# Side-chain replacements in a minibinder against a PDDEXK-like domain protein

The target is a putative exodeoxyribonuclease 8 PDDEXK-like domain-containing protein from Campylobacterales.

Target sequence, possibly a single domain: MTNAEYHAAEGISASDFRLLEKSPLHYEHKELFKLEGPQFNLGTLVHKMVLEPDTLGDEFVKEDFEGCELNKNSKAYKEANALFLEECQGKTVVPVNVWEQAEAMARNVMAIAGGLLQGGKAEQSIFADDKLYEVRRKCRPDYYRPDLGIVIDLKTTADGSERGFAKSLYQYRYHRQAAWYLDTMQMAGHNAETFIFITVETSKPYMVDIWEIEPLSIEAGRENYNTLLAQYHNYKTKGVANIVKPISIPDWGFKEE

Starting minibinder: MFEELDRLFAELREAGRRYDEAEAPGDEALAARLGFEMMDLTRQGRDVPLFGEWRAEFERRRQ

Computed backbone of the complex, before any changes:
């Protein structure tokens, strides 16, 4: 299954919980919050280089053509660039410096963590029916080692230190993602027992580390997503009898002086 | 039987709640400290026995 087919398929993904946190209604209208245009970033390119290098050229092309070194205001440059863009229709064009940065990051990932990224499955789409909340679940682990029971996720980060990544872990709800993947994969009959993050820094020297998320952090993520699924289930199954809800300013709004 | 894990998890919940409140006004220093507190609480849970049994109790509560 392609990544596009996975995203079009029915099912709640880990990223959908951002909308469910806002409300069930926002989740049901998630097409209104879809990013428009190419969804390129440095992390996507590194991810493709590490996990699916054989199909990299189907999606990405380096902006490196005869004449690309010319003055961008020159007629010669504009003509060369126009021809290049005609040849690259349907692909994401990447500046040479960004491409080289991604290559350096990917090399470091493979040098440190390449052994973990062997003998498993990249980008496998997994679906399960959740009978408790009456929803379809989906996840697409970056890499899965069924022989070891390990689910692996590659993260690009500005700060790969322990403190920096611990903050990112909570800030971006990666602990919720970990819980969702493990539970969804187990529900689908896989032996997903352990969740590992591989981090690579986006700046030189592109430090790489390998992290096992703590079980209590996973449990906090599990509690979060279960709370949201329960709220969504109530939204779907119970009518709203009283719509007047109390509201107060937050605690920090009471602080004066 | 599960008192230490219940306490740690309750403290983790509260630290997370406070972190979310600190992000709204953009208090980066407080948010960073609470992130470190959450990391420390989860590390303390690593050494507590009966984690598997404790987790099974939570699953029963959901049903």
């Amino acid at each position: 299954m392609t990544n596009a087919e996975y995203h079009a398929a029915e099912g709640i993904s880990a990223s959908d919980f951002r909308l469910l946190e806002k409300s069930p209604l926002h989740y049901e209208h998630k097409e209104l919050f879809k990013l428009e245009g190419p969804q390129f970033n440095l992390g996507t390119l590194v991810h493709k280089m590490v996990l699916e290098p054989d199909t990299l050229g189907d999606e990405f092309v380096k902006e490196d053509f005869e004449g690309c070194e010319l003055n961008k205001n020159s007629k010669a440059y504009k003509e060369a660039n126009a021809l290049f863009l005609e040849e690259c229709q349907g692909k994401t064009v990447v500046p040479v410096n960004v491409w080289e940065q991604a290559e350096a990051m990917a090399r470091n990932v493979m040098a440190i963590a390449g052994g973990l990224l062997q003998g498993g499955k990249a980008e496998q789409s997994i679906f399960a029916d959740d009978k408790l909340y009456e929803v379809r679940r989906k996840c697409r682990p970056d890499y899965y080692r069924p022989d070891l029971g390990i689910v692996i996720d590659l993260k690009t980060t500005a700060d790969g230190s322990e403190r920096g990544f611990a903050k990112s872990l909570y800030q971006y709800r990666y602990h919720r993602q970990a819980a969702w993947y493990l539970d969804t994969m187990q529900m689908a009959g896989h032996n997903a027992e352990t969740f590992i993050f591989i981090t690579v820094e986006t700046s030189k020297p592109y430090m790489v580390d390998i992290w096992e998320i703590e079980p209590l952090s996973i449990e906090a993520g599990r509690e979060n997503y279960n709370t949201l699924l329960a709220q969504y289930h109530n939204y779907k199954t119970k009518g709203v009898a009283n719509i007047v809800k109390p509201i107060s300013i937050p605690d920090w709004g009471f602080k004066e002086e | 039987m599960f008192e230490e894990l219940d306490r740690l998890f309750a403290e983790l919940r509260e630290a997370g709640r406070r972190y979310d409140e600190a992000e709204a006004p953009g208090d980066e220093a407080l948010a960073a400290r609470l992130g470190f507190e959450m990391m420390d609480l989860t590390r303390q849970g690593r050494d507590v026995p009966l984690f598997g049994e404790w987790r099974a109790e939570f699953e029963r509560r959901r049903q």

All structures and outcomes here are computed predictions, with nothing measured in the laboratory.

## 1. P25Q and R46K

The starting design, the first template, receives P25Q in helix 1 and R46K in helix 2. P25 rests against target W252, and R46 forms a salt bridge with target E214. The model suggests that the pair leaves affinity about where it was, so the template stands. Q25 still lies against W252, while K46 only grazes E214. Neither the proline ring nor this salt bridge appears essential.

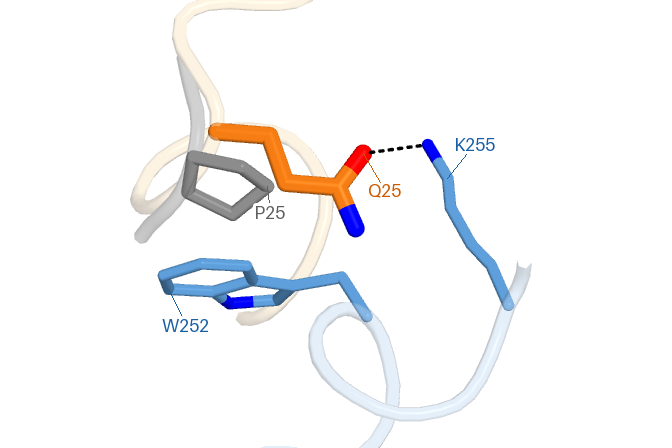
P25Q beside target W252 and K255, with the old side chain gray, the new one orange and target residues blue. The close-ups each come from a single predicted structure, whose polar contacts are dashed; the discussion ignores those that don't recur across predictions.

## 2. F9Y and E23L

This step combines F9Y and E23L in helix 1. F9 sits among target L216, E219, A220 and E223, whereas E23 just brushes target Q171. Swapping in both is predicted to leave a far weaker binder, and they are dropped. The variant cannot be placed reliably on the target. The snug site around F9 may lack room for a hydroxyl, but neither replacement is tested alone.

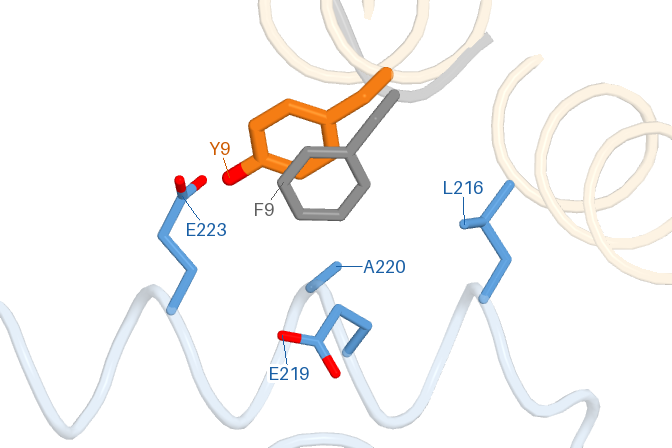
F9Y, overlaid on the template's pose, with target L216, E219, A220 and E223.

## 3. R17M and F51V

R17M replaces a helix 1 arginine paired with target D251, and F51V shrinks a helix 3 residue covering target P215 and L216. This binder is expected to bind much less avidly than the template, which is retained. No dependable bound arrangement emerges. Valine plausibly cannot reach across the hydrophobic patch, although the lost charge may also contribute.

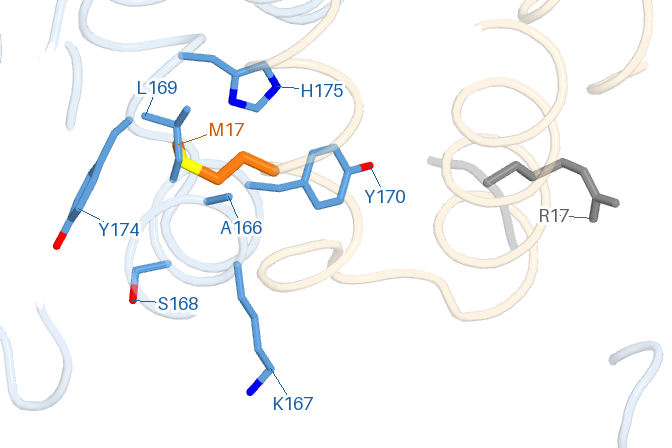
R17M, superimposed on the template's pose, near target A166 to Y170, Y174 and H175.

## 4. R13K

R13K alters a helix 1 residue that lies against target E223 and forms a salt bridge with it. For predicted binding, the replacement is neutral, and it is not kept. Lysine reproduces both interactions, suggesting that either long, positive side chain suits this glutamate.

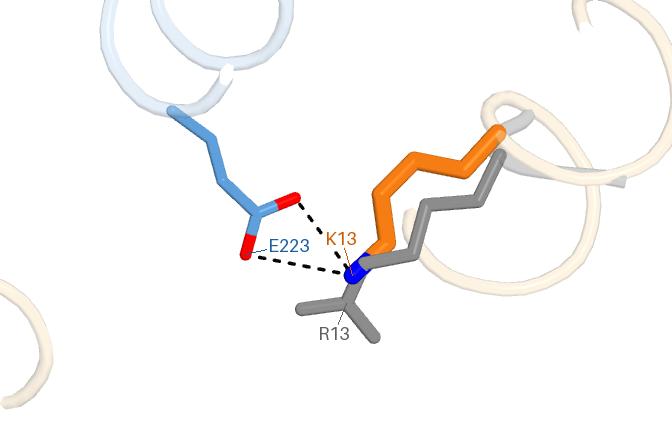
R13K beside target E223.

## 5. G35L and F36D

G35L and F36D change neighbours in helix 2. G35 has no stable contact with the target, and F36 leans on target R163. The double variant gains a great deal of predicted affinity and becomes the template.

L35 now nestles against target R163, A166 and K167, D36 forms a salt bridge with R163, and the backbone of binder A32 hydrogen-bonds to the same arginine. Leucine probably fills empty space and steadies the helix, while aspartate complements the arginine's charge. Their contributions cannot be separated.

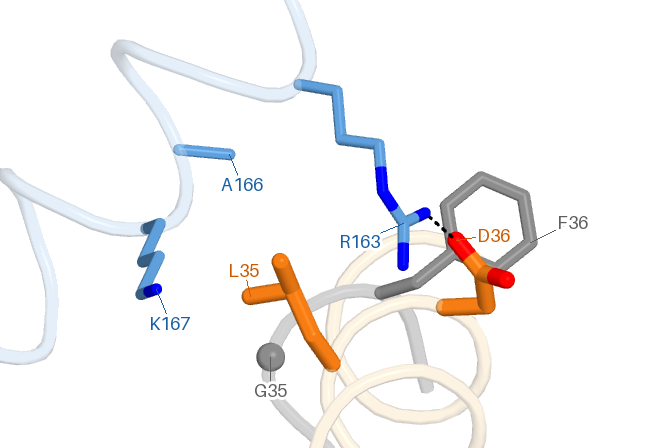
G35L and F36D with target R163, A166 and K167.

## 6. R17I

R17I acts on a helix 1 arginine that, in the present template, only skims target Y170. With the replacement made, computed affinity is maintained, and the template is unchanged. Isoleucine makes equally faint contact. This points toward F51V as the cause of the loss in step 3, though only tentatively, since R17 had a salt bridge in that earlier template.

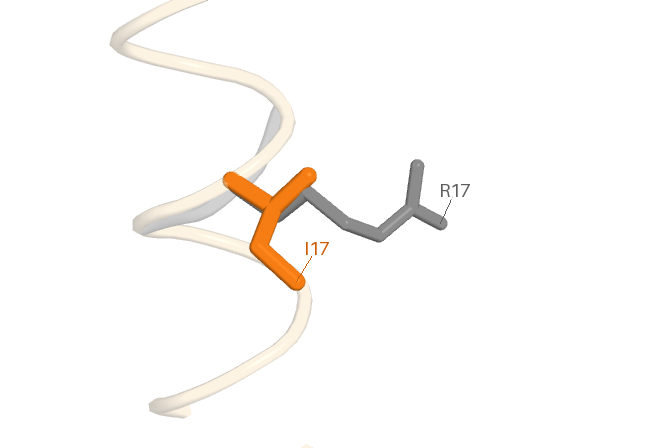
R17I, with no target residue close enough to be drawn.

## 7. P25A

P25A removes the helix 1 proline that rests on target W252. The model suggests that this leaves affinity higher than before, and the variant becomes the template. Alanine touches the same tryptophan, so the contacts do not explain the gain. One possibility is that a small residue without proline's backbone constraints settles more comfortably here. The larger glutamine, tried alongside R46K, gives no such benefit.

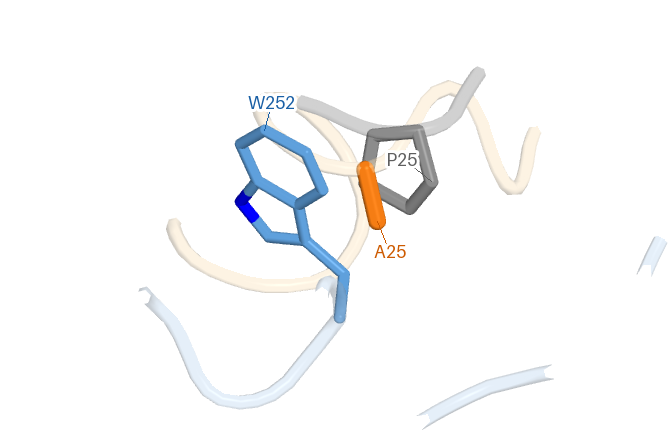
P25A beside target W252.

## 8. R55D

R55D reverses the charge of a helix 3 residue that pairs with target E219 and lies near the positive target R222. Introducing it is predicted to weaken the binder greatly, so R55 stays.

D55 forms a salt bridge with R222 but now faces E219 with a like charge. Nearby packing also shifts: binder F9 loses target A220 and E223, and binder W54 leaves target L216 and gains a hydrogen bond to E219. Repulsion from this largely acidic surface probably disturbs the aromatic contacts more than the new bridge can repay.

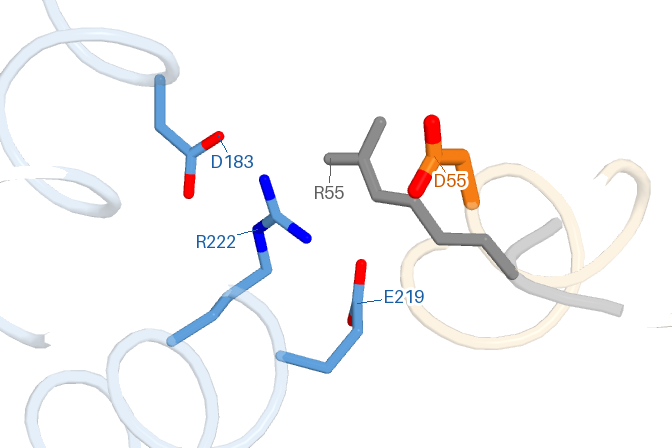
R55D with target D183, E219 and R222.

## 9. E21N

E21N neutralises a helix 1 glutamate lying close to the similarly charged target D251. The resulting binder is expected to bind about as avidly as the template and is not adopted. N21 hydrogen-bonds to D251. Trading apparent repulsion for a hydrogen bond may matter little because water screens the charges and competes for the bond.

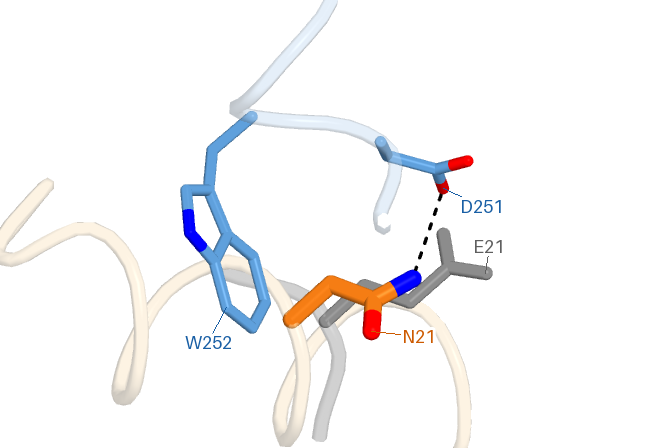
E21N near target D251 and W252.

## 10. A32W

A32W enlarges a helix 2 residue whose backbone accepts a hydrogen bond from target R163. For modelled binding the replacement is neutral, and alanine remains. W32 lies against target R163 and K167, but the backbone bond disappears and binder L35 loses contact with R163. The ring seems to exchange existing interactions for others of similar worth.

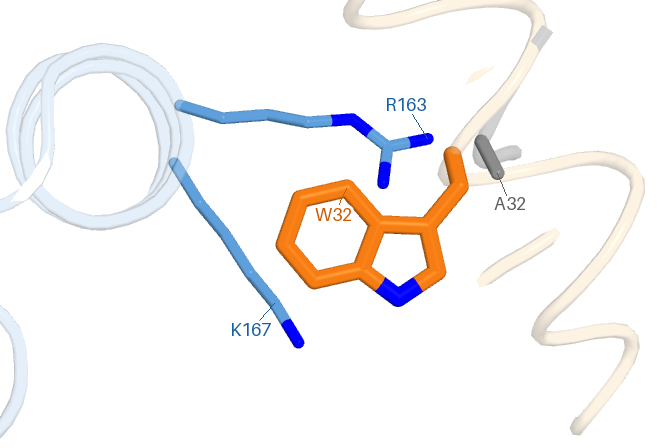
A32W with target R163 and K167.

## 11. F58R

F58R replaces a helix 3 phenylalanine that lies against target E219. The F58R variant gains substantially in predicted affinity and becomes the template. R58 preserves the packing and adds salt bridges to target E219 and E223. Binder E59 no longer sits close to E219, and binder R62 gives up its bridge to that residue. A long, positive side chain probably suits these glutamates because it supplies both aliphatic contact and a complementary charge.

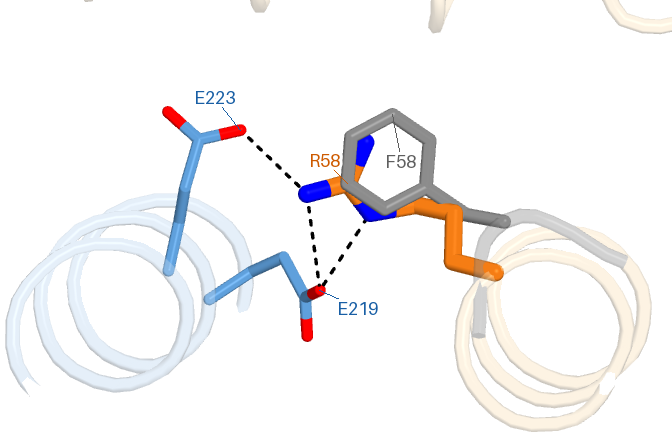
F58R with target E219 and E223.

## 12. T42H and R58H

T42H changes a helix 2 residue touching target E214 and S217, while R58H replaces the arginine bridging target E219 and E223. With both in place, computed affinity worsens sharply, and the pair is discarded.

H42 keeps its packing and hydrogen-bonds to the side chain and backbone of S217. H58 still touches E219 and hydrogen-bonds to E223, but forms no salt bridge. A shorter, mostly uncharged residue at 58 is a likely cause, although extra bulk at 42 may share the blame.

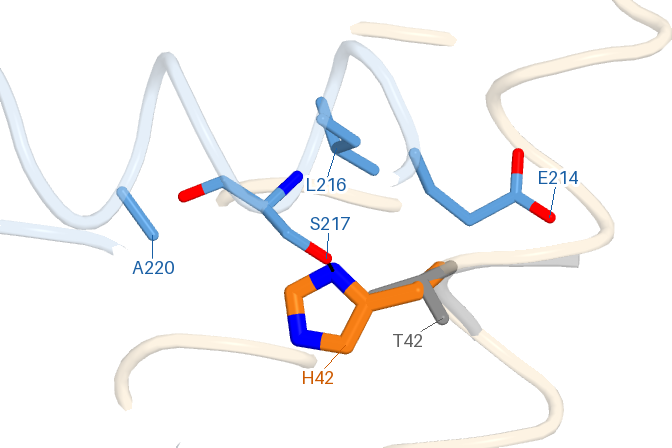
T42H among target E214, L216, S217 and A220.

## 13. G16L and R58K

G16L adds a side chain where the helix 1 backbone hydrogen-bonds to target Y170, and R58K exchanges the arginine paired with target E219 and E223. The model suggests that affinity stays roughly where it was, and the template holds.

L16 lies against Y170, while binder Y19 and D20 lose their contacts with that ring. K58 touches E219 without either salt bridge. Positive charge near the glutamates may be enough, or the leucine may offset a loss at 58.

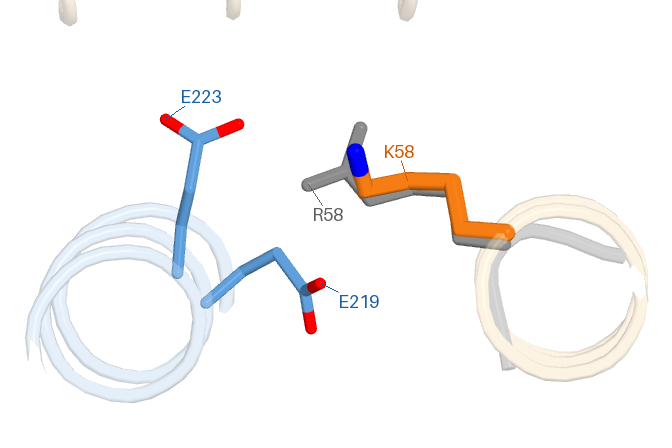
R58K with target E219 and E223.

## 14. T42E and R46H

T42E and R46H both lie in helix 2, where T42 touches target E214 and S217 and R46 pairs with E214. Swapping them in is predicted to leave a weaker binder, and neither is carried forward. E42 adds a hydrogen bond to S217, and H46 touches and hydrogen-bonds to E214 without a salt bridge. Adding an acid beside E214 while removing its countercharge is probably unfavourable, though crowding at 42 is also possible.

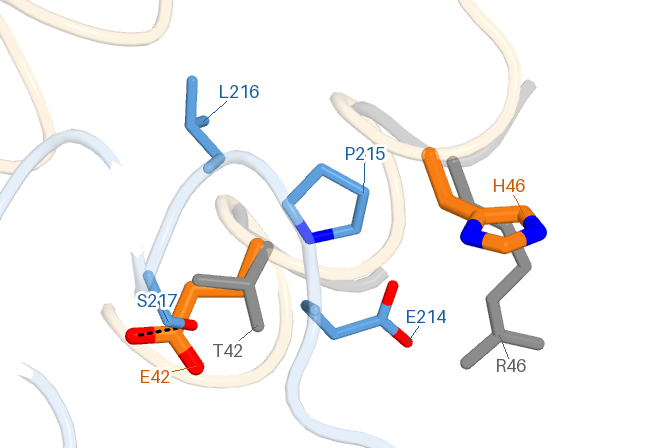
T42E and R46H with target E214, P215, L216 and S217.

## 15. R55K

R55K alters a helix 3 arginine that now pairs with target D183 and lies against target R222. The lysine variant is expected to bind as avidly as the template, which stays. K55 remains near R222 but loses the bridge and the packing, while binder R62 comes to rest on R222. Set beside R55D, this suggests that the sign of the charge matters more than a particular salt bridge.

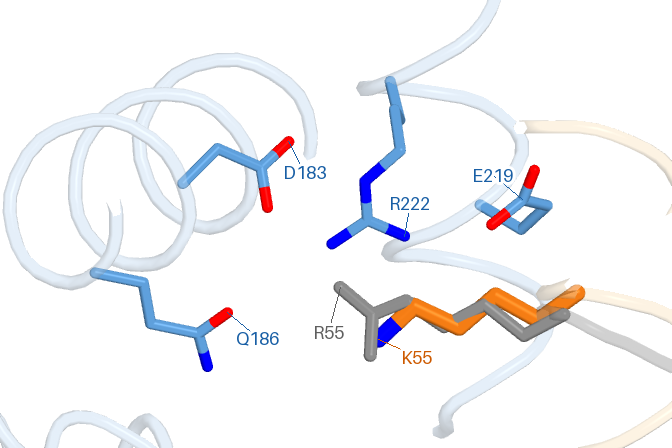
R55K with target D183, Q186, E219 and R222.

## 16. R43N

R43N shortens a helix 2 residue that forms a salt bridge with target E162. Its predicted effect on binding is neutral, and it is not retained. N43 loses the bridge and makes only glancing contact with target E214, so the original pairing probably contributes little.

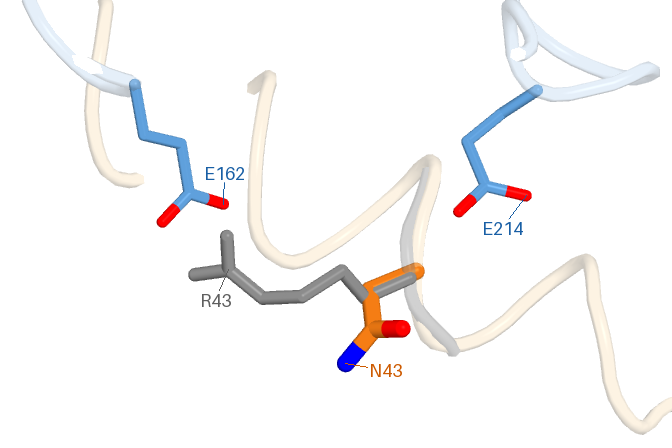
R43N near target E162 and E214.

## 17. E21T

E21T replaces the helix 1 glutamate near the acidic target D251. The variant keeps its modelled affinity, leaving the template as it is. T21 scarcely reaches target D251 and W252. As with asparagine, removing the charge brings no benefit, implying that any repulsion here is mild.

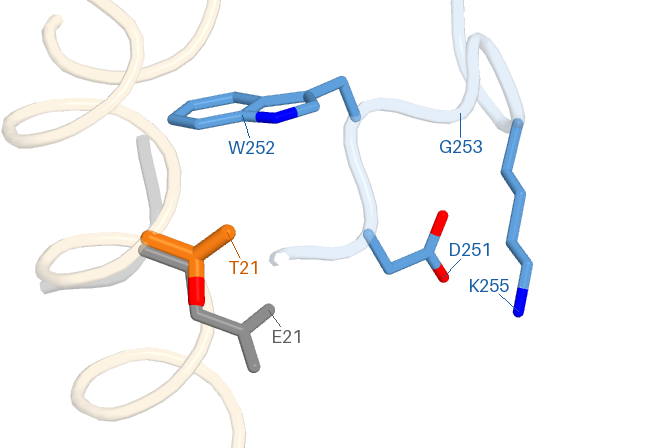
E21T near target D251, W252, G253 and K255.

## The final design and the target's preferences

The best design is the template from step 11. It carries P25A, G35L, F36D and F58R, has a confidently modelled interface, and is predicted to bind far better than the start.

Final sequence: MFEELDRLFAELREAGRRYDEAEAAGDEALAARLLDEMMDLTRQGRDVPLFGEWRAERERRRQ

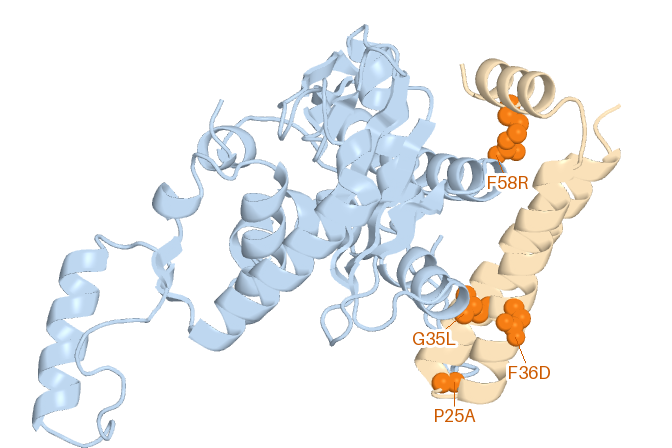
The final complex, with the target pale blue, the binder pale orange and side chains that differ from the start as orange spheres.

The predictions favour hydrophobic cover over target P215, L216 and A220, supplied by binder F9, L12, F51 and W54. Around it they favour long, positive side chains at binder positions 13, 55 and especially 58, facing target D183, E219 and E223. Near target R163 and K167, they favour leucine at binder position 35 combined with aspartate at 36. Alanine at binder position 25 suits target W252, while target Y170 is held by binder G16, Y19, D20 and M38 and tolerates some repacking.

Binder positions 17, 21, 32 and 43 each accept a single replacement with little predicted effect, so an extra hydrogen bond or salt bridge is a poor guide by itself. The clearest thing to avoid is an acid at 55. On the less direct evidence of paired replacements, the predictions also disfavour tyrosine at 9, a small residue at 51, histidine at 58, and a bulky or acidic residue at 42.